# Editing a nanobody against a Pseudomonas DUF600 domain-containing protein

Target protein: MKEQLEILNSLAALIYEEAPNACEEIVYKAELDLDEGWVESSFSYSKNGVRHSDFLSDSCEVGVSALVSKLNEHMFQHTGGRWRCFVMKFDRDFEVSTDFEY

Starting nanobody: QLQLVESGGGLVQPGGSLRLSCEASGSTSSIFLMAWYRQAPGKQRELVAWITGEGKTDYADSVKGRFTISRDNAKNTVYLQMNSLRPEDTAIYYCAALVVLLDGAVFHWGKGTPVTVSS

Predicted complex (target, then binder):
Amino acid sequence: MKEQLEILNSLAALIYEEAPNACEEIVYKAELDLDEGWVESSFSYSKNGVRHSDFLSDSCEVGVSALVSKLNEHMFQHTGGRWRCFVMKFDRDFEVSTDFEY
Amino acid sequence: QLQLVESGGGLVQPGGSLRLSCEASGSTSSIFLMAWYRQAPGKQRELVAWITGEGKTDYADSVKGRFTISRDNAKNTVYLQMNSLRPEDTAIYYCAALVVLLDGAVFHWGKGTPVTVSS
């Protein structure tokens, strides 16, 4: 449980830091198949009413992929569930949401 | 279990400077970002500045150019250097830590440290 929170907050920091300041919304999505060994990321944000879809920087991509894979394995070991999709969203008021799809 | 303790507040004349400190203890490895808020009597608490674990920062427009937020990860401490202080900066200053949970986020708050700017 404690390690899950450490991973989530490290993910939040990496993703949040990738976006420009003062975004209305930031969205990160990971799709995973750890049996085949891949993680696919998408990253978007809205600023001044305009939606941007972007690639993460190489260093951010490496960091988030590692953390997402670690979170997936840790949650599987503790819950028996293995989600295939992870979504993290931020808004301007520091409201953060996470969603897991199995 | 996460605790935040502010220090460094006091009475200062307009144009003066203060440095606030916030030391975090307990579950500090689960903090997404640290922030300073302030609340003047009769007003709502407002964001002053924030900093992430990797050092990204931002500021309220009213303090840009005068205040600097920084952190020392080895000491789990965040600082607010306040320069060119004005009477409207008078408030109780609160340290806050934002922690992301599985289904949302929560702020943890310190007790606050009062700052009075008066001639």

The site combined a helical face of the target (L5 to E17), the following loop (A19 to N21) and a hydrophobic strand surface (F90, F94, V96 and F100). The nanobody's CDR1 lay along the helix, CDR2 met its end and the loop, and CDR3 reached across to the strands.

All structures and binding outcomes here were computed, and none was measured. Numbering is sequential along each chain, and residues belong to the nanobody unless marked as the target's. Each mutant was built on the best design so far and compared with it, and edits were kept only where stated.

## T52R and K56H

With T52R and K56H in CDR2, predicted affinity fell sharply. T52 had hydrogen-bonded to target E17, and K56 to target N21 and the backbone of Y16, E17 and A19. No reliable pose emerged. Arginine may have been too bulky, or histidine too short to replace lysine.

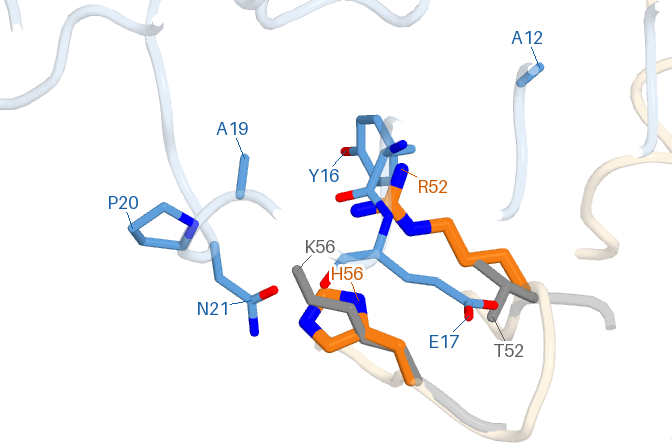
T52R and K56H are overlaid on the earlier pose, with old side chains gray, new ones orange and target residues, including Y16, E17 and N21, blue. In every panel, a dashed line is a polar contact in that particular model; the discussion ignores those that don't recur across predictions.

## S27D and L98D

The mutant carrying S27D and L98D came out far behind in the prediction and could not be placed confidently. S27 in CDR1 had only grazed target K2, while L98 in CDR3 had rested against target F94. A charge beside that aromatic ring was plausibly the costlier change.

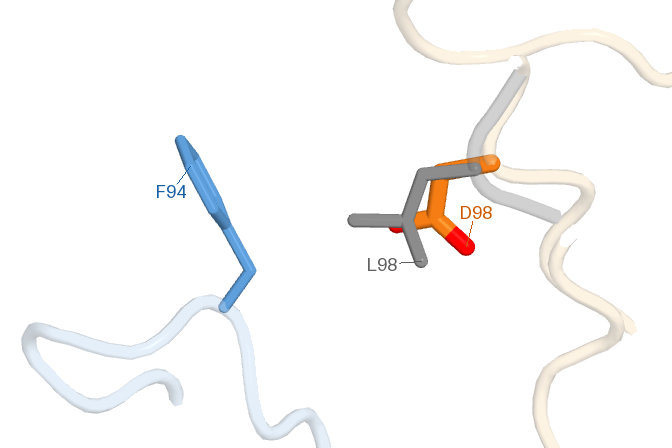
L98D is overlaid on the earlier pose beside target F94.

## K56I and L101S

Predicted affinity fell steeply after K56I and L101S, leaving the pose uncertain. Isoleucine could not supply K56's hydrogen bonds to the target backbone, and serine offered little to replace L101's hydrophobic contact with target L5. Either loss could have been responsible.

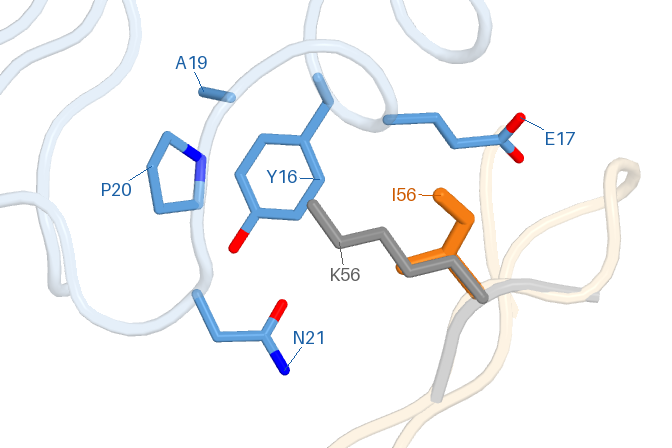
K56I is superimposed on the earlier pose near target Y16, E17, A19 and N21.

## F32L and V99F

F32L and V99F put the mutant far behind in the prediction, with no dependable pose. In CDR1, F32 had nestled among target A12, A13, Y16 and F90, whereas V99 in CDR3 had merely brushed target N9. Leucine may have underfilled that hollow, or the new phenylalanine may have disturbed CDR3.

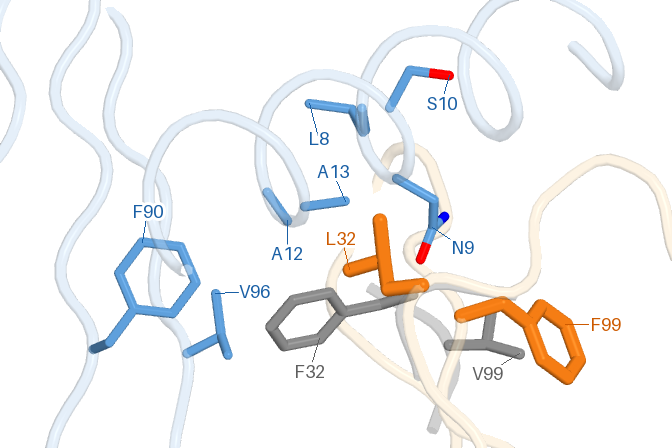
F32L and V99F are overlaid on the earlier pose near target N9, A12, A13 and F90.

## I31Y and T52A

Predicted affinity fell with I31Y and T52A. Position 31 still hardly reached target N9. A52 touched target Y16 but lacked the hydroxyl that had bonded to target E17, and S29 lost its hold on target E6. The new packing apparently did not repay these polar losses.

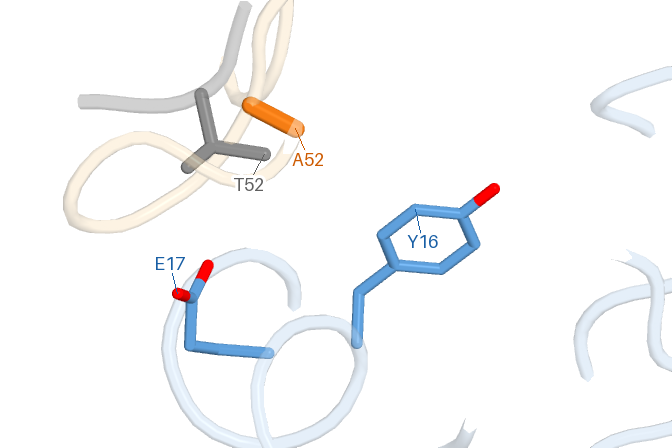
T52A is shown with target Y16 and E17.

## G53S and A105S

The mutant with G53S and A105S came out ahead in the prediction. S105 in CDR3 stayed against target V96 and added a hydrogen bond to its backbone, while S53 remained peripheral. Nearby, E54 gave up a backbone hydrogen bond to target E17 but escaped its like charge. Either the new bond or the eased repulsion could have helped, and both edits were carried forward.

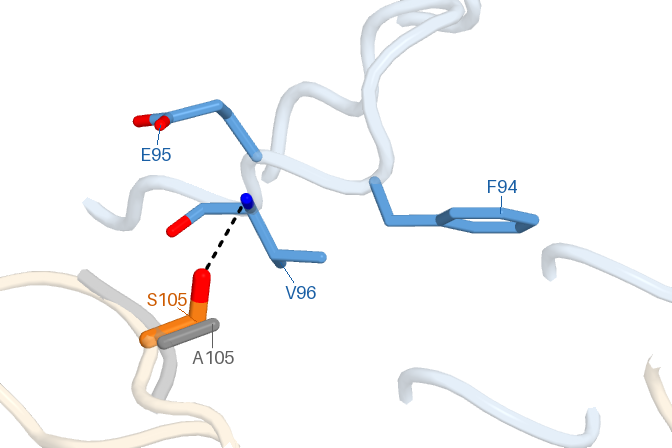
A105S is shown beside target F94, E95 and V96.

## E54H and S105A

Predicted affinity rose with E54H and the reversion S105A. H54 lay against target L14 and E17, bonding to the latter through both side chain and backbone. A105 kept its contact with target V96 without the hydrogen bond. Giving the target's glutamate a donor in place of another acid was the likelier benefit, though it was not isolated. The best design so far now carried G53S and E54H.

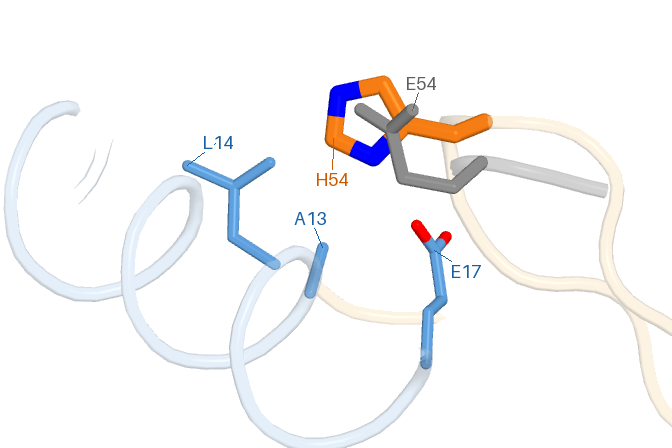
E54H is shown with target A13, L14 and E17.

## F32T and T57V

After F32T and T57V, predicted affinity fell sharply and no trustworthy pose remained. Small, polar threonine probably could not replace the ring between the target's helix and F90. T57 had bonded to target N21 through its backbone, which valine could in principle still do.

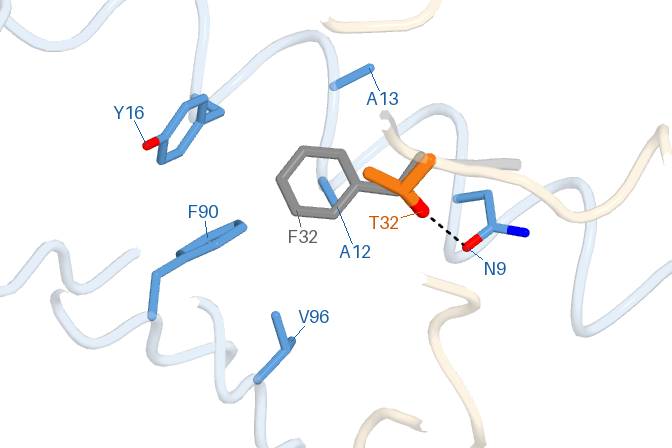
F32T is shown among target A12, A13, Y16 and F90.

## D58Y and G104L

D58Y with G104L came out far behind in the prediction, without a convincing pose. D58 in CDR2 had leaned on target N21, and G104 in CDR3 had skimmed target V96. Both edits added bulk, which may have crowded the interface or reshaped the loops.

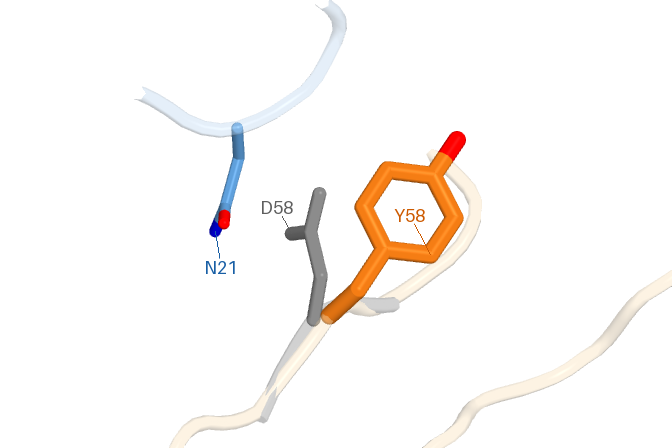
D58Y is overlaid on the earlier pose beside target N21.

## H54K and K56R

Predicted affinity fell when H54K and K56R were combined. K54 kept the backbone hydrogen bond to target E17 but lost the side-chain one. R56 bonded more widely, reaching target P20 and N21, while W50 and T57 lost their contacts with that asparagine. Arginine may thus have displaced useful interactions as it made its own.

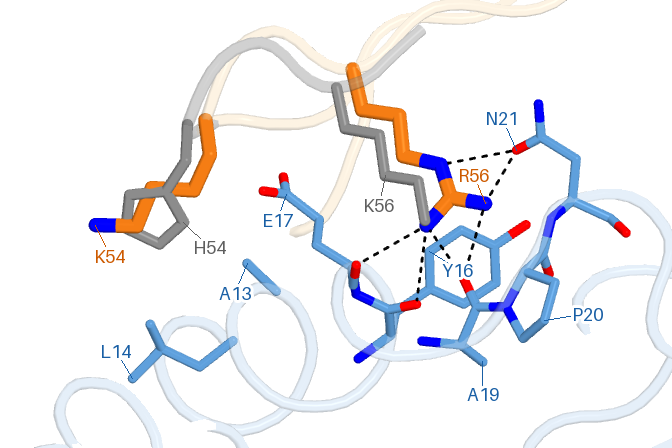
H54K and K56R are shown with target L14, E17, P20 and N21.

## F32I and L102I

F32I and L102I left the mutant far behind in the prediction, its pose unresolved. F32 had spanned the target's helix and strand surface, and L102 in CDR3 had fitted against target L8 and F100. Isoleucine kept both positions hydrophobic, suggesting that shape mattered at one or both.

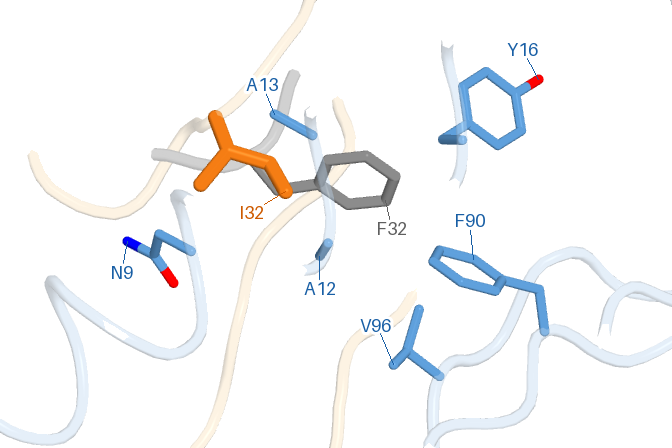
F32I is shown among target A12, A13, Y16 and F90.

## S30N and S53D

A large fall in predicted affinity followed S30N and S53D, and no reliable pose was found. S30 had touched target L5 and bonded through its backbone to target N9, where asparagine may have fitted poorly. D53 would also have brought a negative charge near target E17.

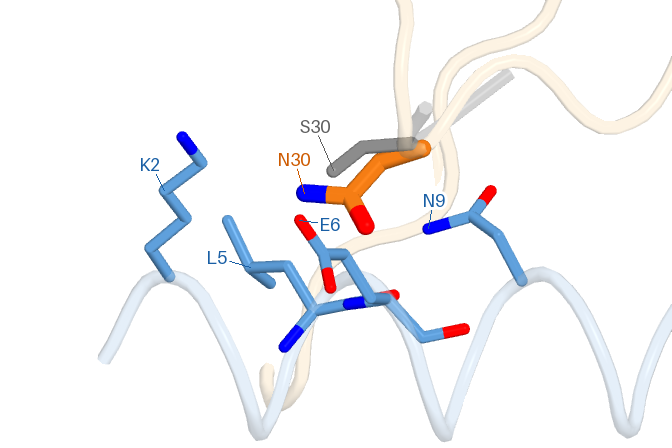
S30N is superimposed on the earlier pose near target L5, E6 and N9.

## T57L and D58T

The T57L and D58T mutant came out far behind in the prediction. L57 lost the backbone hydrogen bond to target N21, T58 made no lasting contact, and W50 also parted from that asparagine. Together, the edits seemed to loosen CDR2 from the target's loop.

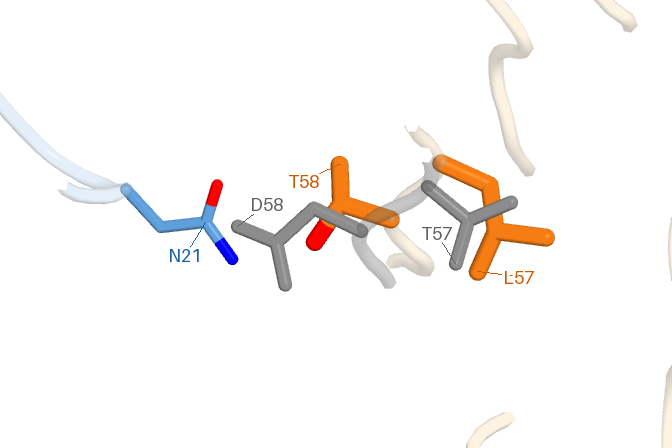
T57L and D58T are shown with target N21.

## H54K and L102G

With H54K and L102G, predicted affinity fell steeply. G102 preserved the backbone hydrogen bond to target T98 but had no side chain to cover target L8 and F100. K54 lost contact with target E17. The fall exceeded that of the earlier H54K mutant, hinting that the leucine mattered, although that mutant also carried K56R.

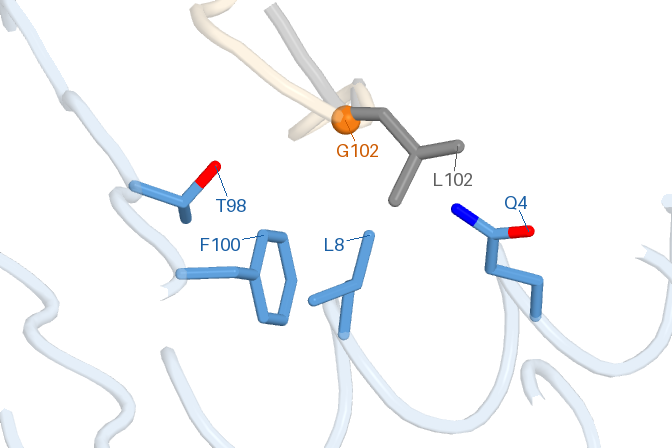
L102G is shown with target L8, T98 and F100.

## S53G and H54D

S53G and H54D came out far behind in the prediction and gave no credible pose. S53 had made only glancing contacts, whereas H54 had hydrogen-bonded to target E17. Repulsion between D54 and that glutamate was a likely cause.

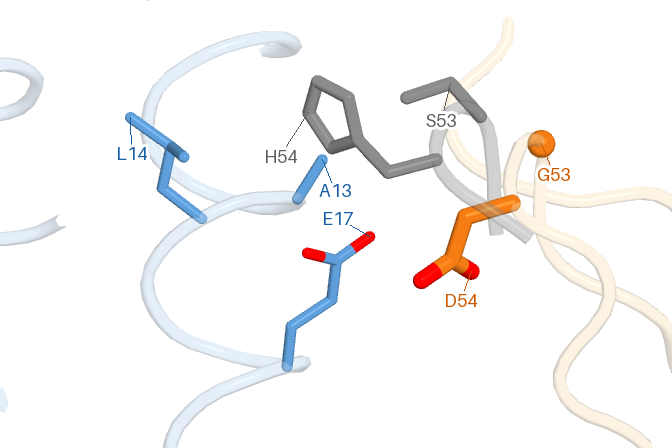
S53G and H54D are shown near target A13, L14 and E17.

## L98F and V99F

Predicted affinity fell a long way with L98F and V99F. F98 still met target F94, and F99 scarcely reached target N9. Elsewhere, A105 gained a backbone hydrogen bond with target V96, but S29 and F32 lost their bonds to target E6 and N9, respectively. The added CDR3 bulk may have shifted CDR1 along the helix.

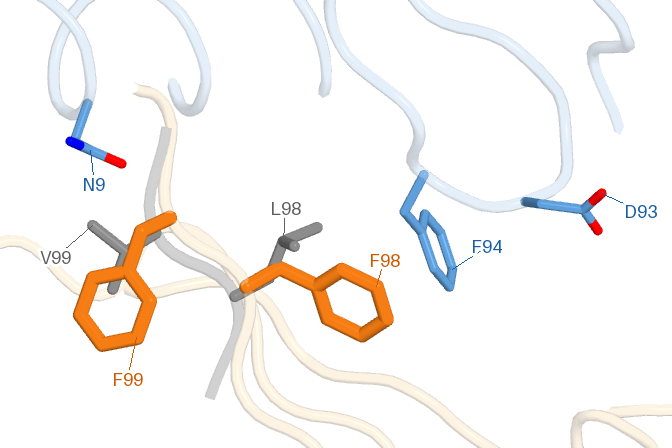
L98F and V99F are shown with target N9, D93 and F94.

## W50P and S53G

W50P and S53G came out ahead in the prediction, and both were kept. In CDR2, W50 had contacted target Y16, N21 and F94, of which proline retained only F94. G53 made no steady contact. K56 regained a bond to the backbone of target Y16, while H54 lost its contact with target L14 and its backbone bond to target E17. These contacts did not explain the gain.

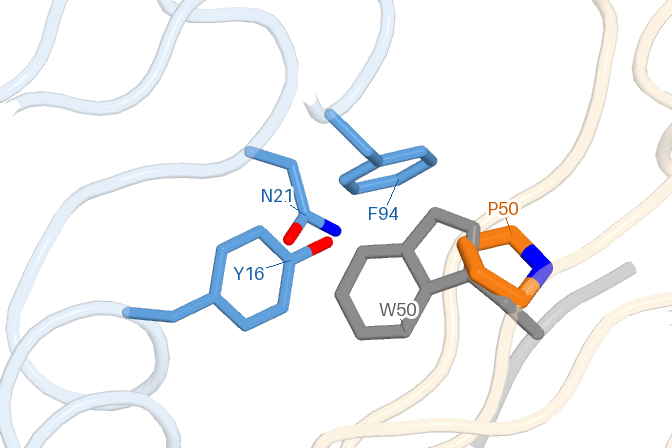
W50P is shown with target Y16, N21 and F94.

## S30G and V100K

Predicted affinity fell heavily with S30G and V100K, and the pose became uncertain. Both original residues had bonded to target N9 through their backbones, and V100 had also sat against target V96. Lysine may have buried a charge there, while glycine may have loosened CDR1.

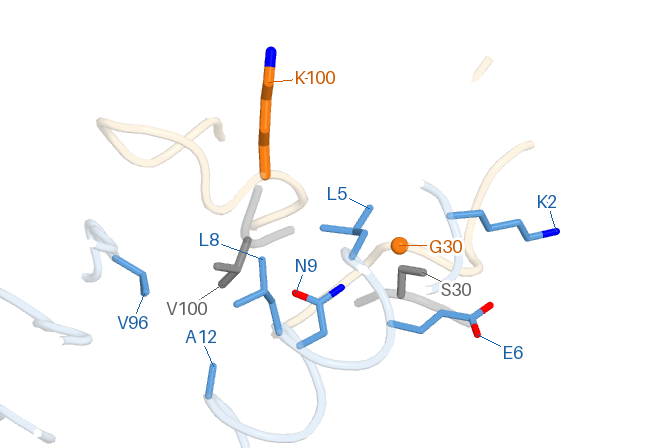
S30G and V100K are overlaid on the earlier pose near target L5, N9 and V96.

## I31S and F107N

The mutant with I31S and F107N came out far behind in the prediction. S31 formed hydrogen bonds to target E6 and S10, but S30 and F32 lost their backbone bonds to target N9, and L33 moved against the helix. N107 lost the phenylalanine's light contact with target D93 and F94. The original side chains may have supported the loops' shapes despite hardly touching the target.

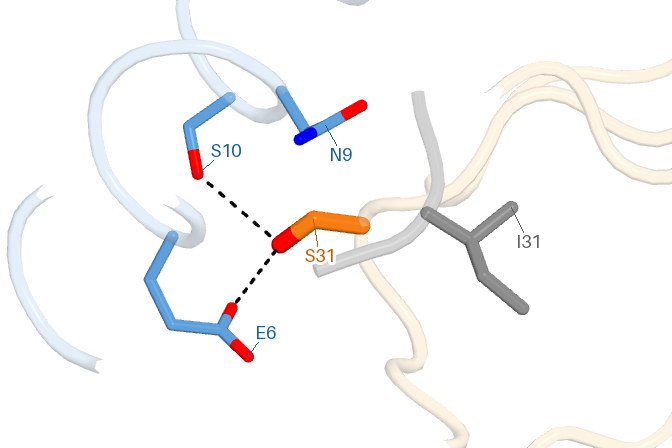
I31S is shown near target E6, N9 and S10, with the old binder overlaid on the new pose.

## The final design: W50P and E54H

The best design overall came out far ahead of the start in the prediction, with a confidently modelled interface. It differed only by W50P and E54H, since G53S and A105S had both been reversed.

Final nanobody: QLQLVESGGGLVQPGGSLRLSCEASGSTSSIFLMAWYRQAPGKQRELVAPITGHGKTDYADSVKGRFTISRDNAKNTVYLQMNSLRPEDTAIYYCAALVVLLDGAVFHWGKGTPVTVSS

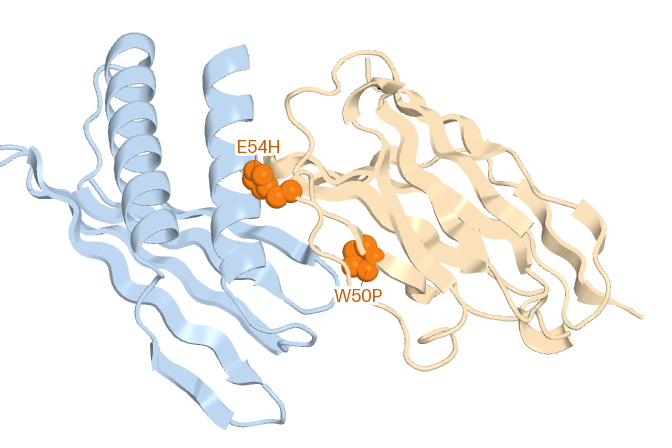
The final complex is shown with the target pale blue, the nanobody pale orange and the W50P and E54H side chains as orange spheres.

## What this target wants from a binder

Because edits came in pairs, preferences at single positions remain inferences. The predictions favored well-fitted hydrophobic side chains: an aromatic F32 between the target's helix and F90, L102 against target L8 and F100, L98 on target F94, and V100 on target V96. Position 50 did not need a large ring, as proline served there alongside G53.

Around this core, they favored hydrogen-bond donors facing target E17 and the adjoining backbone, supplied by T52, H54 and K56. They also favored keeping T57 and D58 beside target N21, and CDR1 bonded to target E6 and N9.

The predictions argued against acids near target E17, charges on the hydrophobic strand surface, smaller residues at position 32 and extra bulk in CDR3. New hydrogen bonds were a poor guide to predicted affinity when established ones to target N9, E17 or N21 were lost in exchange.